Engineer: The target is flagellar assembly factor FliW from Micromonosporaceae: MPSVKTRSEKAVENAEMAAADLEIPVLEFVSPMPGFPGHRQFVLVRVHEEGVLYALTSVSDPDLRFLVVPPGPFFLNYEPEIDDESLSALGASESDAGNLAILLVVTAGDTAGSSTANLMAPIIVNESNRTACQLVLGGDWPIRAVLMPAA

The starting minibinder is: MSGRPRGRVALRLEDLERLPDEEIFRRLPLPSDVPDDVVLVEVDGYAYTAADLRAQVRSFPGQTEENREEYERIFQILLVNLLRFR

A model of the two together, with the target as the first chain:
């Protein structure tokens, strides 16, 4: 079975560097996120210019907003594999996989320790053509990983 | 009138809801600049101390001695915004 590890290693490196700036005025989802069939265009903006939290807001409904973060600052070993069908849908080649950005949907909690990120269903972004999709991964990735664990 | 600021909380939930970002972050000292038991944020009886945030920052994969203060600010901002959006 081919274990293509280079894409995962590049994704970790890119996620760390992508903590810089990933704002996109119109991001086109090549397929709607599950549960939101009427929403394909979103604005991706940083919540605070010095922060790592972004808001992904529907162009057609400004009340539909997802909080998202890049995985690098939070999840060192998060190295999802992106299948060839998803790469093709994003207009990316296998050699481009390490240059794709990853965003995790965050659920804000009542305390620091109760905010979570969905590692099972990352949003994959091709910045080059401003497209995205949400992948549902196989395996044991947590849907509610603690974002700021107690020390 | 001489108050006792000892045990004061830098920010409470109502401050997060009412104040502009500039004022919120002006009130927050860096965790490394204050004693362990200083409460940076208090929401619904949960107190998040300087020690708590320093420990969390030390656990993050990109943190080094050279960028510790930058990480402390980044994760203070994250904490404030997550609590605001809850």
């Amino acid at each position: 079975m081919p274990s293509v590890k280079t894409r995962s290693e590049k994704a970790v490196e890119n996620a760390e560097m992508a903590a810089a700036d990933l704002e996109i005025p119109v991001l086109e989802f090549v397929s709607p996120m599950p549960g939101f069939p009427g929403h394909r265009q979103f604005v991706l903006v940083r919540v605070h210019e010095e922060g790592v939290l972004y808001a992904l807001t529907s162009v057609s409904d400004p009340d539909l907003r997802f909080l998202v973060v890049p995985p690098g600052p939070f999840f060192l070993n998060y190295e999802p594999e992106i299948d060839d069908e998803s790469l093709s849908a994003l207009g990316a080649s296998e050699s481009d996989a390490g240059n794709l950005a990853i965003l995790l949907v965050v659920t804000a909690g009542d305390t620091a320790g109760s905010s979570t990120a969905n590692l099972m269903a990352p949003i994959i972004v091709n910045e080059s053509n401003r497209t995205a999709c949400q992948l549902v991964l196989g395996g044991d990735w947590p849907i509610r990983a603690v974002l700021m664990p107690a020390a | 009138m001489s108050g006792r600021p000892r045990g004061r909380v830098a920010l409470r939930l109502e401050d997060l809801e009412r104040l502009p970002d500039e004022e919120i972050f002006r009130r927050l000292p860096l965790p490394s600049d204050v004693p362990d038991d200083v409460v940076l944020v208090e929401v619904d009886g949960y107190a998040y101390t300087a020690a708590d945030l320093r420990a969390q920052v030390r656990s993050f994969p990109g943190q080094t001695e050279e960028n510790r203060e930058e990480y402390e600010r980044i994760f203070q901002i994250l904490l404030v915004n997550l609590l605001r959006f809850r």

Analyst: Every structure and binding outcome here is computed rather than measured.

Engineer: Evaluate the effect of Gln56Arg, in the binder's third helix, on affinity for the target.

Analyst: Predicted affinity increases. Gln56 packs against target Met148 and hydrogen-bonds to the backbone of Met148 and Pro149, whereas arginine only grazes those residues. The contacts therefore don't explain the gain. Gln56Arg is carried forward.

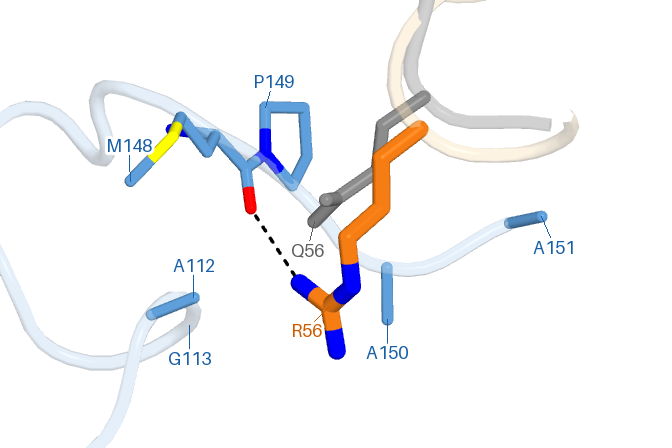
Gln56Arg, with the old side chain gray, the new one orange and target residues, including Met148 and Pro149, blue. The close-ups each come from a single predicted structure, whose polar contacts are dashed; the text goes by what most predictions agree on, which may be fewer bonds.

Engineer: Suppose Pro61Met goes into the loop after that helix. What happens to binding?

Analyst: Predicted binding decreases sharply. Pro61 rests against target Leu76, and with methionine the binder has no reliable placement. Proline's ring restricts the backbone, so it may hold the loop in a shape that a flexible methionine cannot maintain. Proline stays.

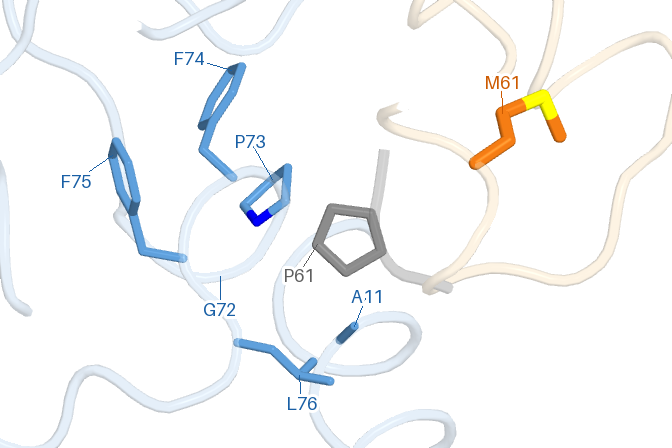
Pro61Met laid onto the earlier design's pose, near target Pro73, Phe74 and Leu76.

Engineer: Relative to the best design so far, would Leu78Ala in the fourth helix be expected to raise or lower binding?

Analyst: Lower it, most likely, and by a lot. Leu78 sits against a hydrophobic patch formed by target Leu53, Phe74 and Met148. The alanine variant yields no trustworthy pose, but a lone methyl group would presumably leave much of that patch uncovered. The edit is dropped.

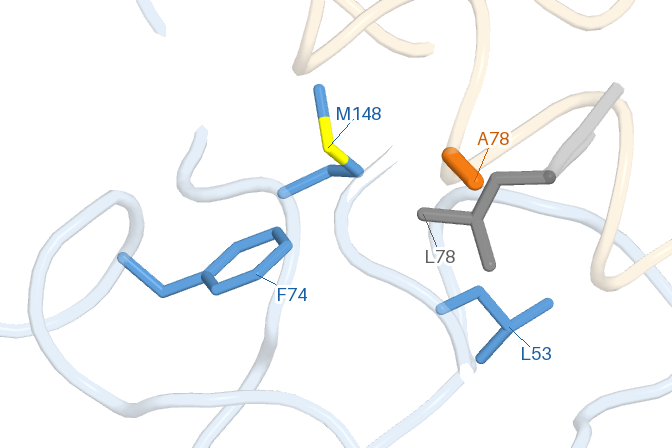
Leu78Ala with target Leu53, Phe74 and Met148.

Engineer: How does Leu78Ile affect affinity?

Analyst: Predicted affinity again falls steeply, and the bound arrangement is uncertain. Isoleucine matches leucine in size and is similarly hydrophobic, but it branches closer to the backbone. Together with the alanine result, this suggests that the target patch needs leucine's shape as well as its bulk. Leu78 stays.

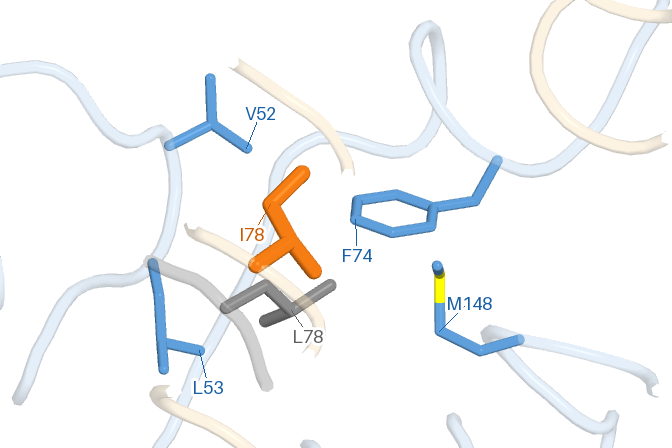
Leu78Ile with target Val52, Leu53, Phe74 and Met148.

Engineer: What happens to binding with Leu82Phe, one turn along the same helix?

Analyst: Modelled binding decreases greatly. In the best design so far, Leu82 lies against target Ser115, while the variant cannot be placed with confidence. A rigid aromatic ring may be too bulky beside this target loop. The edit is not kept.

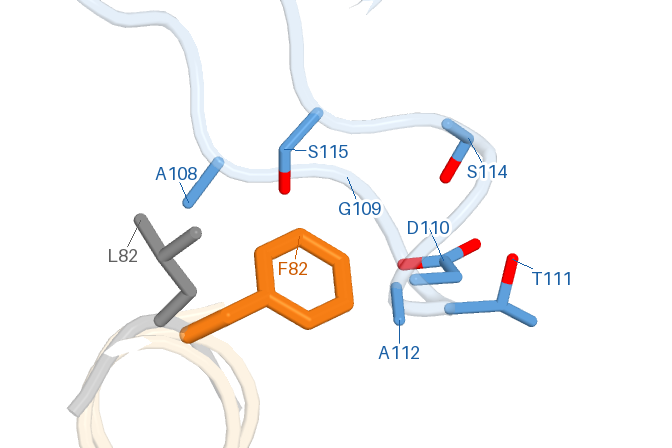
Leu82Phe laid onto the earlier design's pose, beside target Ala108, Thr111 and Ser115.

Engineer: Would Leu82Arg be expected to raise or lower binding?

Analyst: Most likely lower it, by a wide margin. There is no dependable pose to show what replaces leucine's contact with target Ser115. Arginine is long and charged, so both edits here are consistent with a site that prefers a moderately sized aliphatic side chain. Leu82 stays.

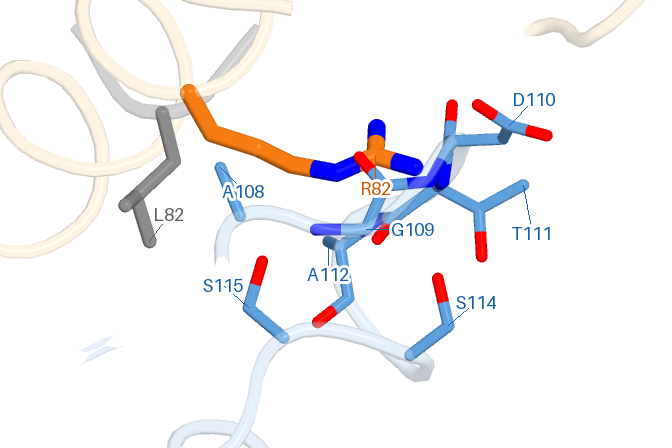
Leu82Arg laid onto the earlier design's pose, beside target Ala108, Asp110 and Ser115.

Engineer: Evaluate the effect of Ala55Thr, in the third helix, on affinity.

Analyst: Computed affinity increases. Ala55 only brushes Ala151, the target's last residue, whereas threonine packs against it. The somewhat larger side chain plausibly closes a small gap between the helix and the target's tail. Ala55Thr joins Gln56Arg in the best design so far.

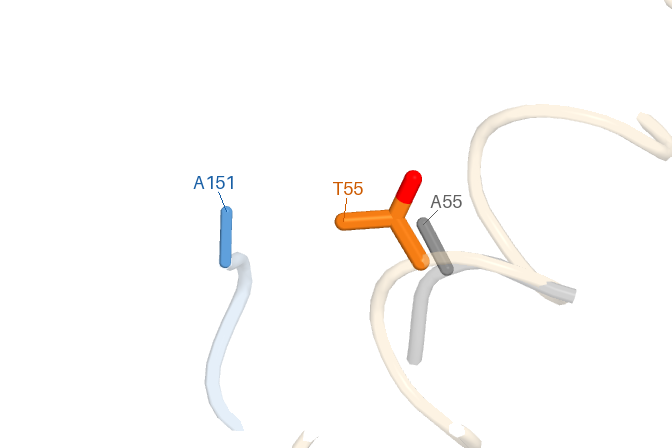
Ala55Thr with target Ala151.

Engineer: If Ser59Gln is introduced in that helix, what happens to binding?

Analyst: Predicted binding drops sharply. Ser59 hydrogen-bonds to the backbone of target Pro149. Glutamine instead leans on Pro149 and bonds to the backbone of target Ala150. The shorter serine may suit the spacing better, though these contacts don't account for so large a loss. Serine is retained.

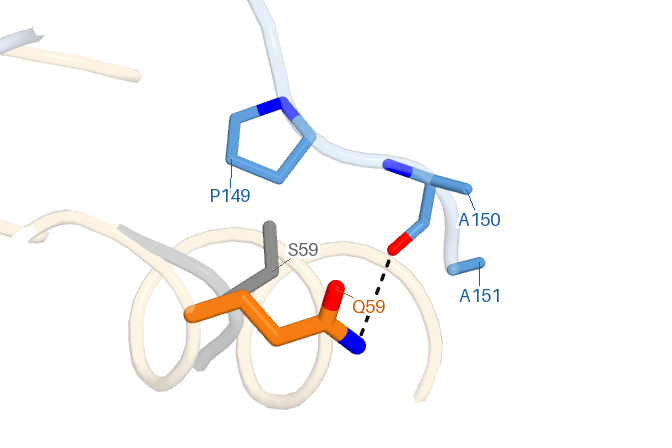
Ser59Gln with target Pro149, Ala150 and Ala151.

Engineer: Relative to the best design so far, would Tyr48Glu in the second strand raise or lower binding?

Analyst: It is expected to raise it. Tyr48 hydrogen-bonds to the backbone of target Thr111, while glutamate hardly reaches target Ala112. Elsewhere, binder Tyr46 gains a hydrogen bond to the Ala112 backbone, and binder Arg56 settles against target Ala112 and Met148. Binder Asp21 loses contact with target His48, as does binder Pro61 with target Phe74. The benefit may be indirect, with removal of the ring letting nearby residues seat better. Tyr48Glu is carried forward.

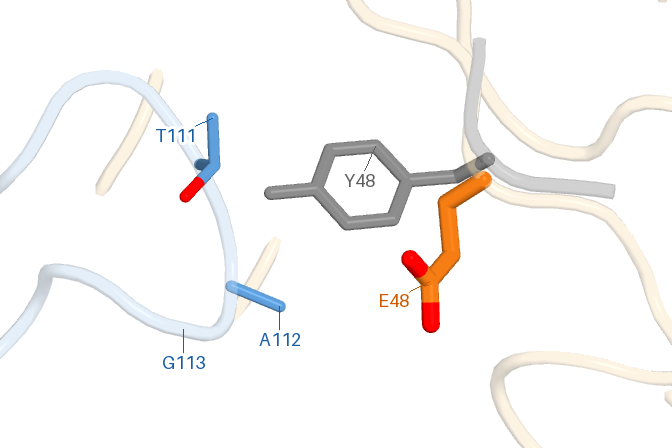
Tyr48Glu with target Thr111, Ala112 and Gly113.

Engineer: Evaluate Arg56Trp in the third helix together with Ile77Phe in the fourth.

Analyst: Predicted affinity decreases greatly. Arg56 packs against target Ala112 and Met148 and hydrogen-bonds to the Met148 backbone, while binder Ile77 contacts target His48 and Glu50. The variant has no reliable pose. Either aromatic ring might crowd the interface, but this trial cannot separate their effects. Neither edit is kept.

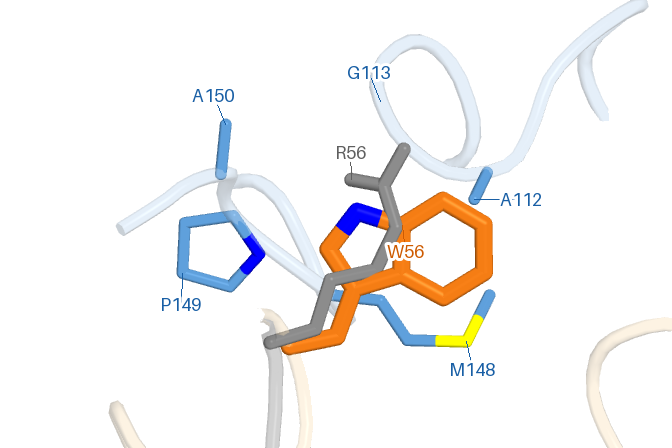
Arg56Trp laid onto the earlier design's pose, near target Ala112, Met148 and Pro149.

Engineer: What happens to binding with Arg56Leu alone?

Analyst: Computed binding falls a long way. Leucine still touches target Met148, but gives up the backbone hydrogen bond and the contact with target Ala112. Binder Phe60 also loses its packing against target Pro73. Hydrophobic contact alone seems insufficient at position 56, so arginine stays.

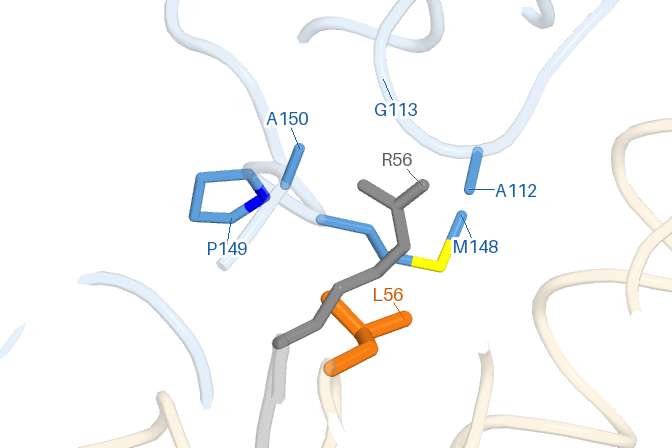
Arg56Leu with target Ala112, Met148 and Pro149.

Engineer: Would Ile74Leu, in the fourth helix, be expected to raise or lower binding?

Analyst: Neither; predicted binding stays about the same. Both side chains rest on target Val52, although binder Phe60 loses contact with target Pro149. This site appears less particular about branching than binder position 78. With no clear gain, Ile74 remains.

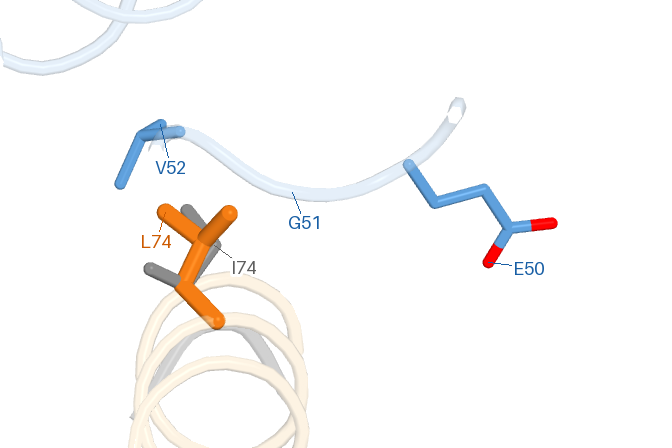
Ile74Leu, with the old binder laid onto the new pose, near target Glu50, Gly51 and Val52.

Engineer: What is the effect of Ile74Ala on affinity?

Analyst: Modelled affinity decreases steeply, and the binder's placement becomes uncertain. Alanine is probably too short to cover target Val52. Since isoleucine and leucine both serve, the likely requirement is enough hydrophobic bulk to reach it. The edit is dropped.

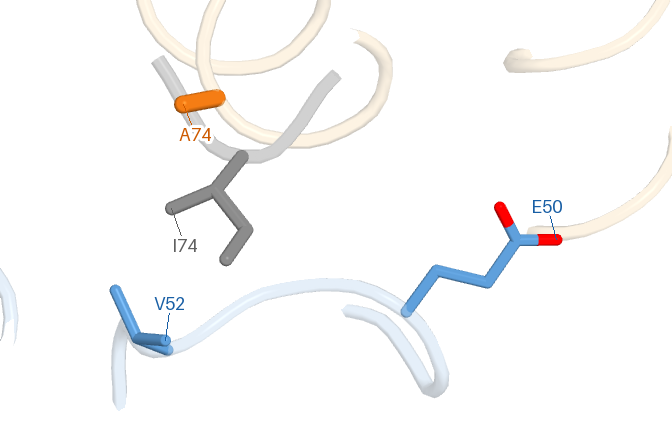
Ile74Ala laid onto the earlier design's pose, near target Glu50 and Val52.

Engineer: Suppose Tyr46Ser goes into the second strand. What happens to binding?

Analyst: Predicted binding decreases. Serine keeps tyrosine's contact with target Thr111 but loses the hydrogen bond to the target's Ala112 backbone, presumably for lack of reach. Binder Glu48 gains packing against Ala112, and binder Leu83 shifts from target Asp110 to Thr111. Binder Phe60 and Phe75 lose contact with target Pro149 and Phe74, respectively, which may add to the cost. Tyr46 stays.

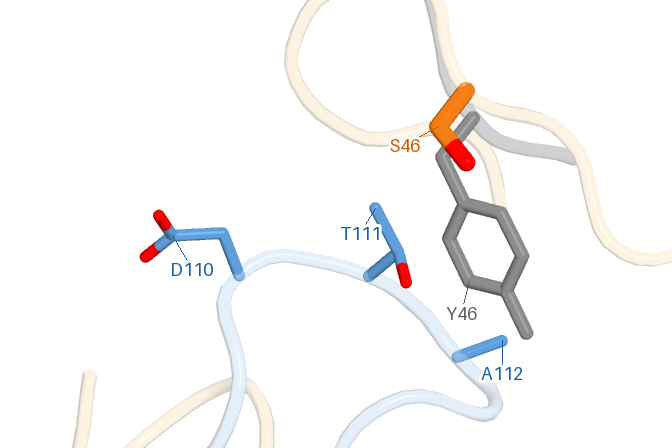
Tyr46Ser with target Asp110, Thr111 and Ala112.

Engineer: Relative to the best design so far, would Arg56Ala raise or lower binding?

Analyst: It is expected to lower it greatly. Alanine just skims target Pro149, losing arginine's hydrogen bond and its packing against target Ala112 and Met148. Binder Phe75 also parts from Met148, and binder Arg86 from target Gly109. Arginine may outdo glutamine, leucine and alanine here because it combines long reach with a hydrogen-bonding tip. It is retained.

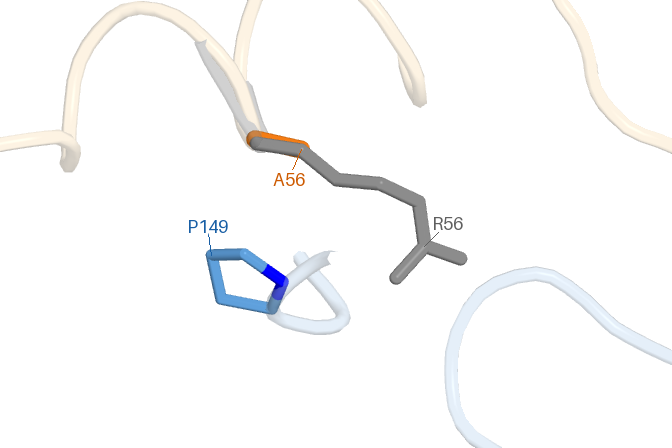
Arg56Ala, with the old binder laid onto the new pose, beside target Pro149.

Engineer: Evaluate the effect of Leu82Gln, in the fourth helix, on affinity.

Analyst: Predicted affinity decreases. Leu82 now packs against target Leu53 and Ala108. Glutamine instead touches target Ala112 and hydrogen-bonds to the target backbone at Gly109, Thr111 and Gly113. Binder Tyr46 trades its Thr111 contact and Ala112 hydrogen bond for packing against Ala112. Binder Arg56 leaves Ala112 and bonds to the backbone of target Pro149, while binder Asp52 meets target Ala151. The new bonds probably don't repay the lost hydrophobic packing and the cost of stripping water from an amide. Leucine stays.

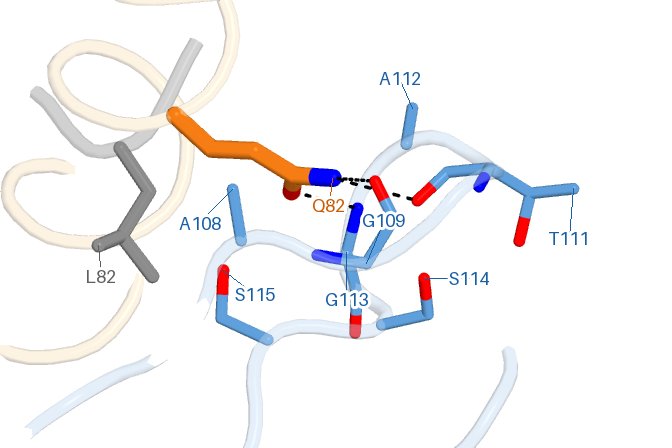
Leu82Gln with target Gly109, Thr111, Ala112 and Gly113.

Engineer: What happens to binding if Phe60Asp, in the loop after the third helix, comes with Glu70Arg in the fourth?

Analyst: Predicted binding increases. Phe60 lies against target Pro73, Phe74 and Pro149, whereas aspartate only grazes the first two. Glu70 has no steady target contact, but arginine forms a salt bridge with target Glu16 and a hydrogen bond to the backbone of target Glu50. Binder Tyr71 also gains contact with Pro73. A positive charge plausibly suits these acidic surroundings, but neither edit appears alone, so neither can take the credit. Both are kept.

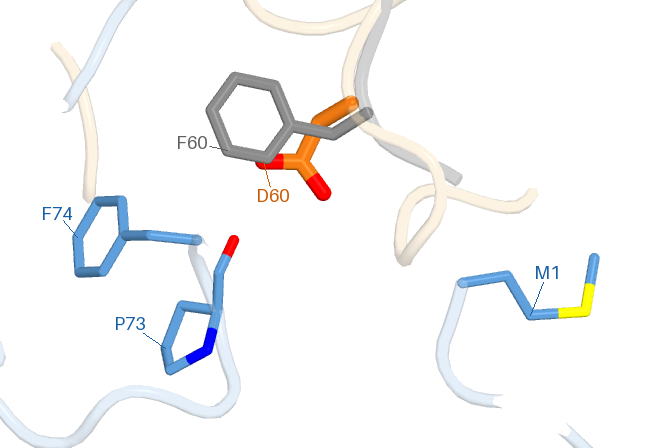
Phe60Asp, with the old binder laid onto the new pose, near target Met1, Pro73 and Phe74.

Engineer: Which design is best overall?

Analyst: The one carrying Tyr48Glu, Ala55Thr, Gln56Arg, Phe60Asp and Glu70Arg. It is predicted to bind far better than the start, with a confidently modelled interface. Its sequence is: MSGRPRGRVALRLEDLERLPDEEIFRRLPLPSDVPDDVVLVEVDGYAETAADLRTRVRSDPGQTEENRERYERIFQILLVNLLRFR

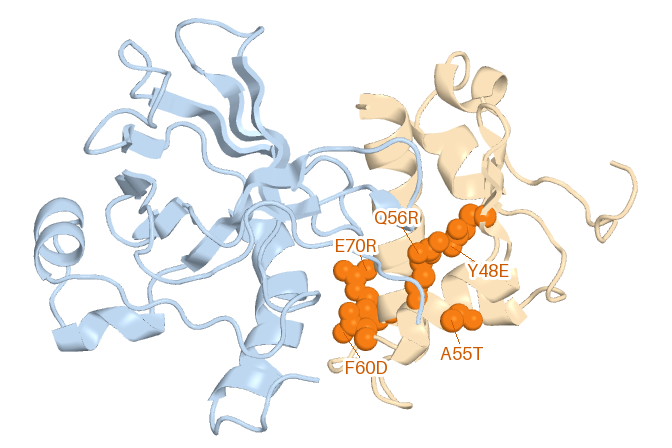
The whole final complex, with the target pale blue, the binder pale orange and side chains that differ from the start as orange spheres.

Engineer: What does this target want from a binder?

Analyst: The predictions favor a well-fitted hydrophobic face on the binder's fourth helix. That means isoleucine or leucine at 74 against target Val52, leucine at 78 against target Leu53, Phe74 and Met148, and leucine at 82 against target Leu53, Val106 and Ala108. Binder Phe75, Leu79 and Phe85 extend this face, though no trial probes them.

Around it, they favor binder side chains that can hydrogen-bond to the target's backbone, with Tyr46 reaching target Ala112 and Arg56 reaching target Met148. Compact Thr55 and Ser59 on the binder suit the target's tail, binder Pro61 suits target Leu76, and glutamate is preferred to tyrosine at 48. Binder Arg70, near the target's glutamates, is favored together with Asp60.

The edits to avoid, on these predictions, are those that shrink 46, 56, 74 or 78, alter the branching at 78, lengthen 59, exchange Pro61 for methionine, or put an aromatic, charged or polar side chain at 82.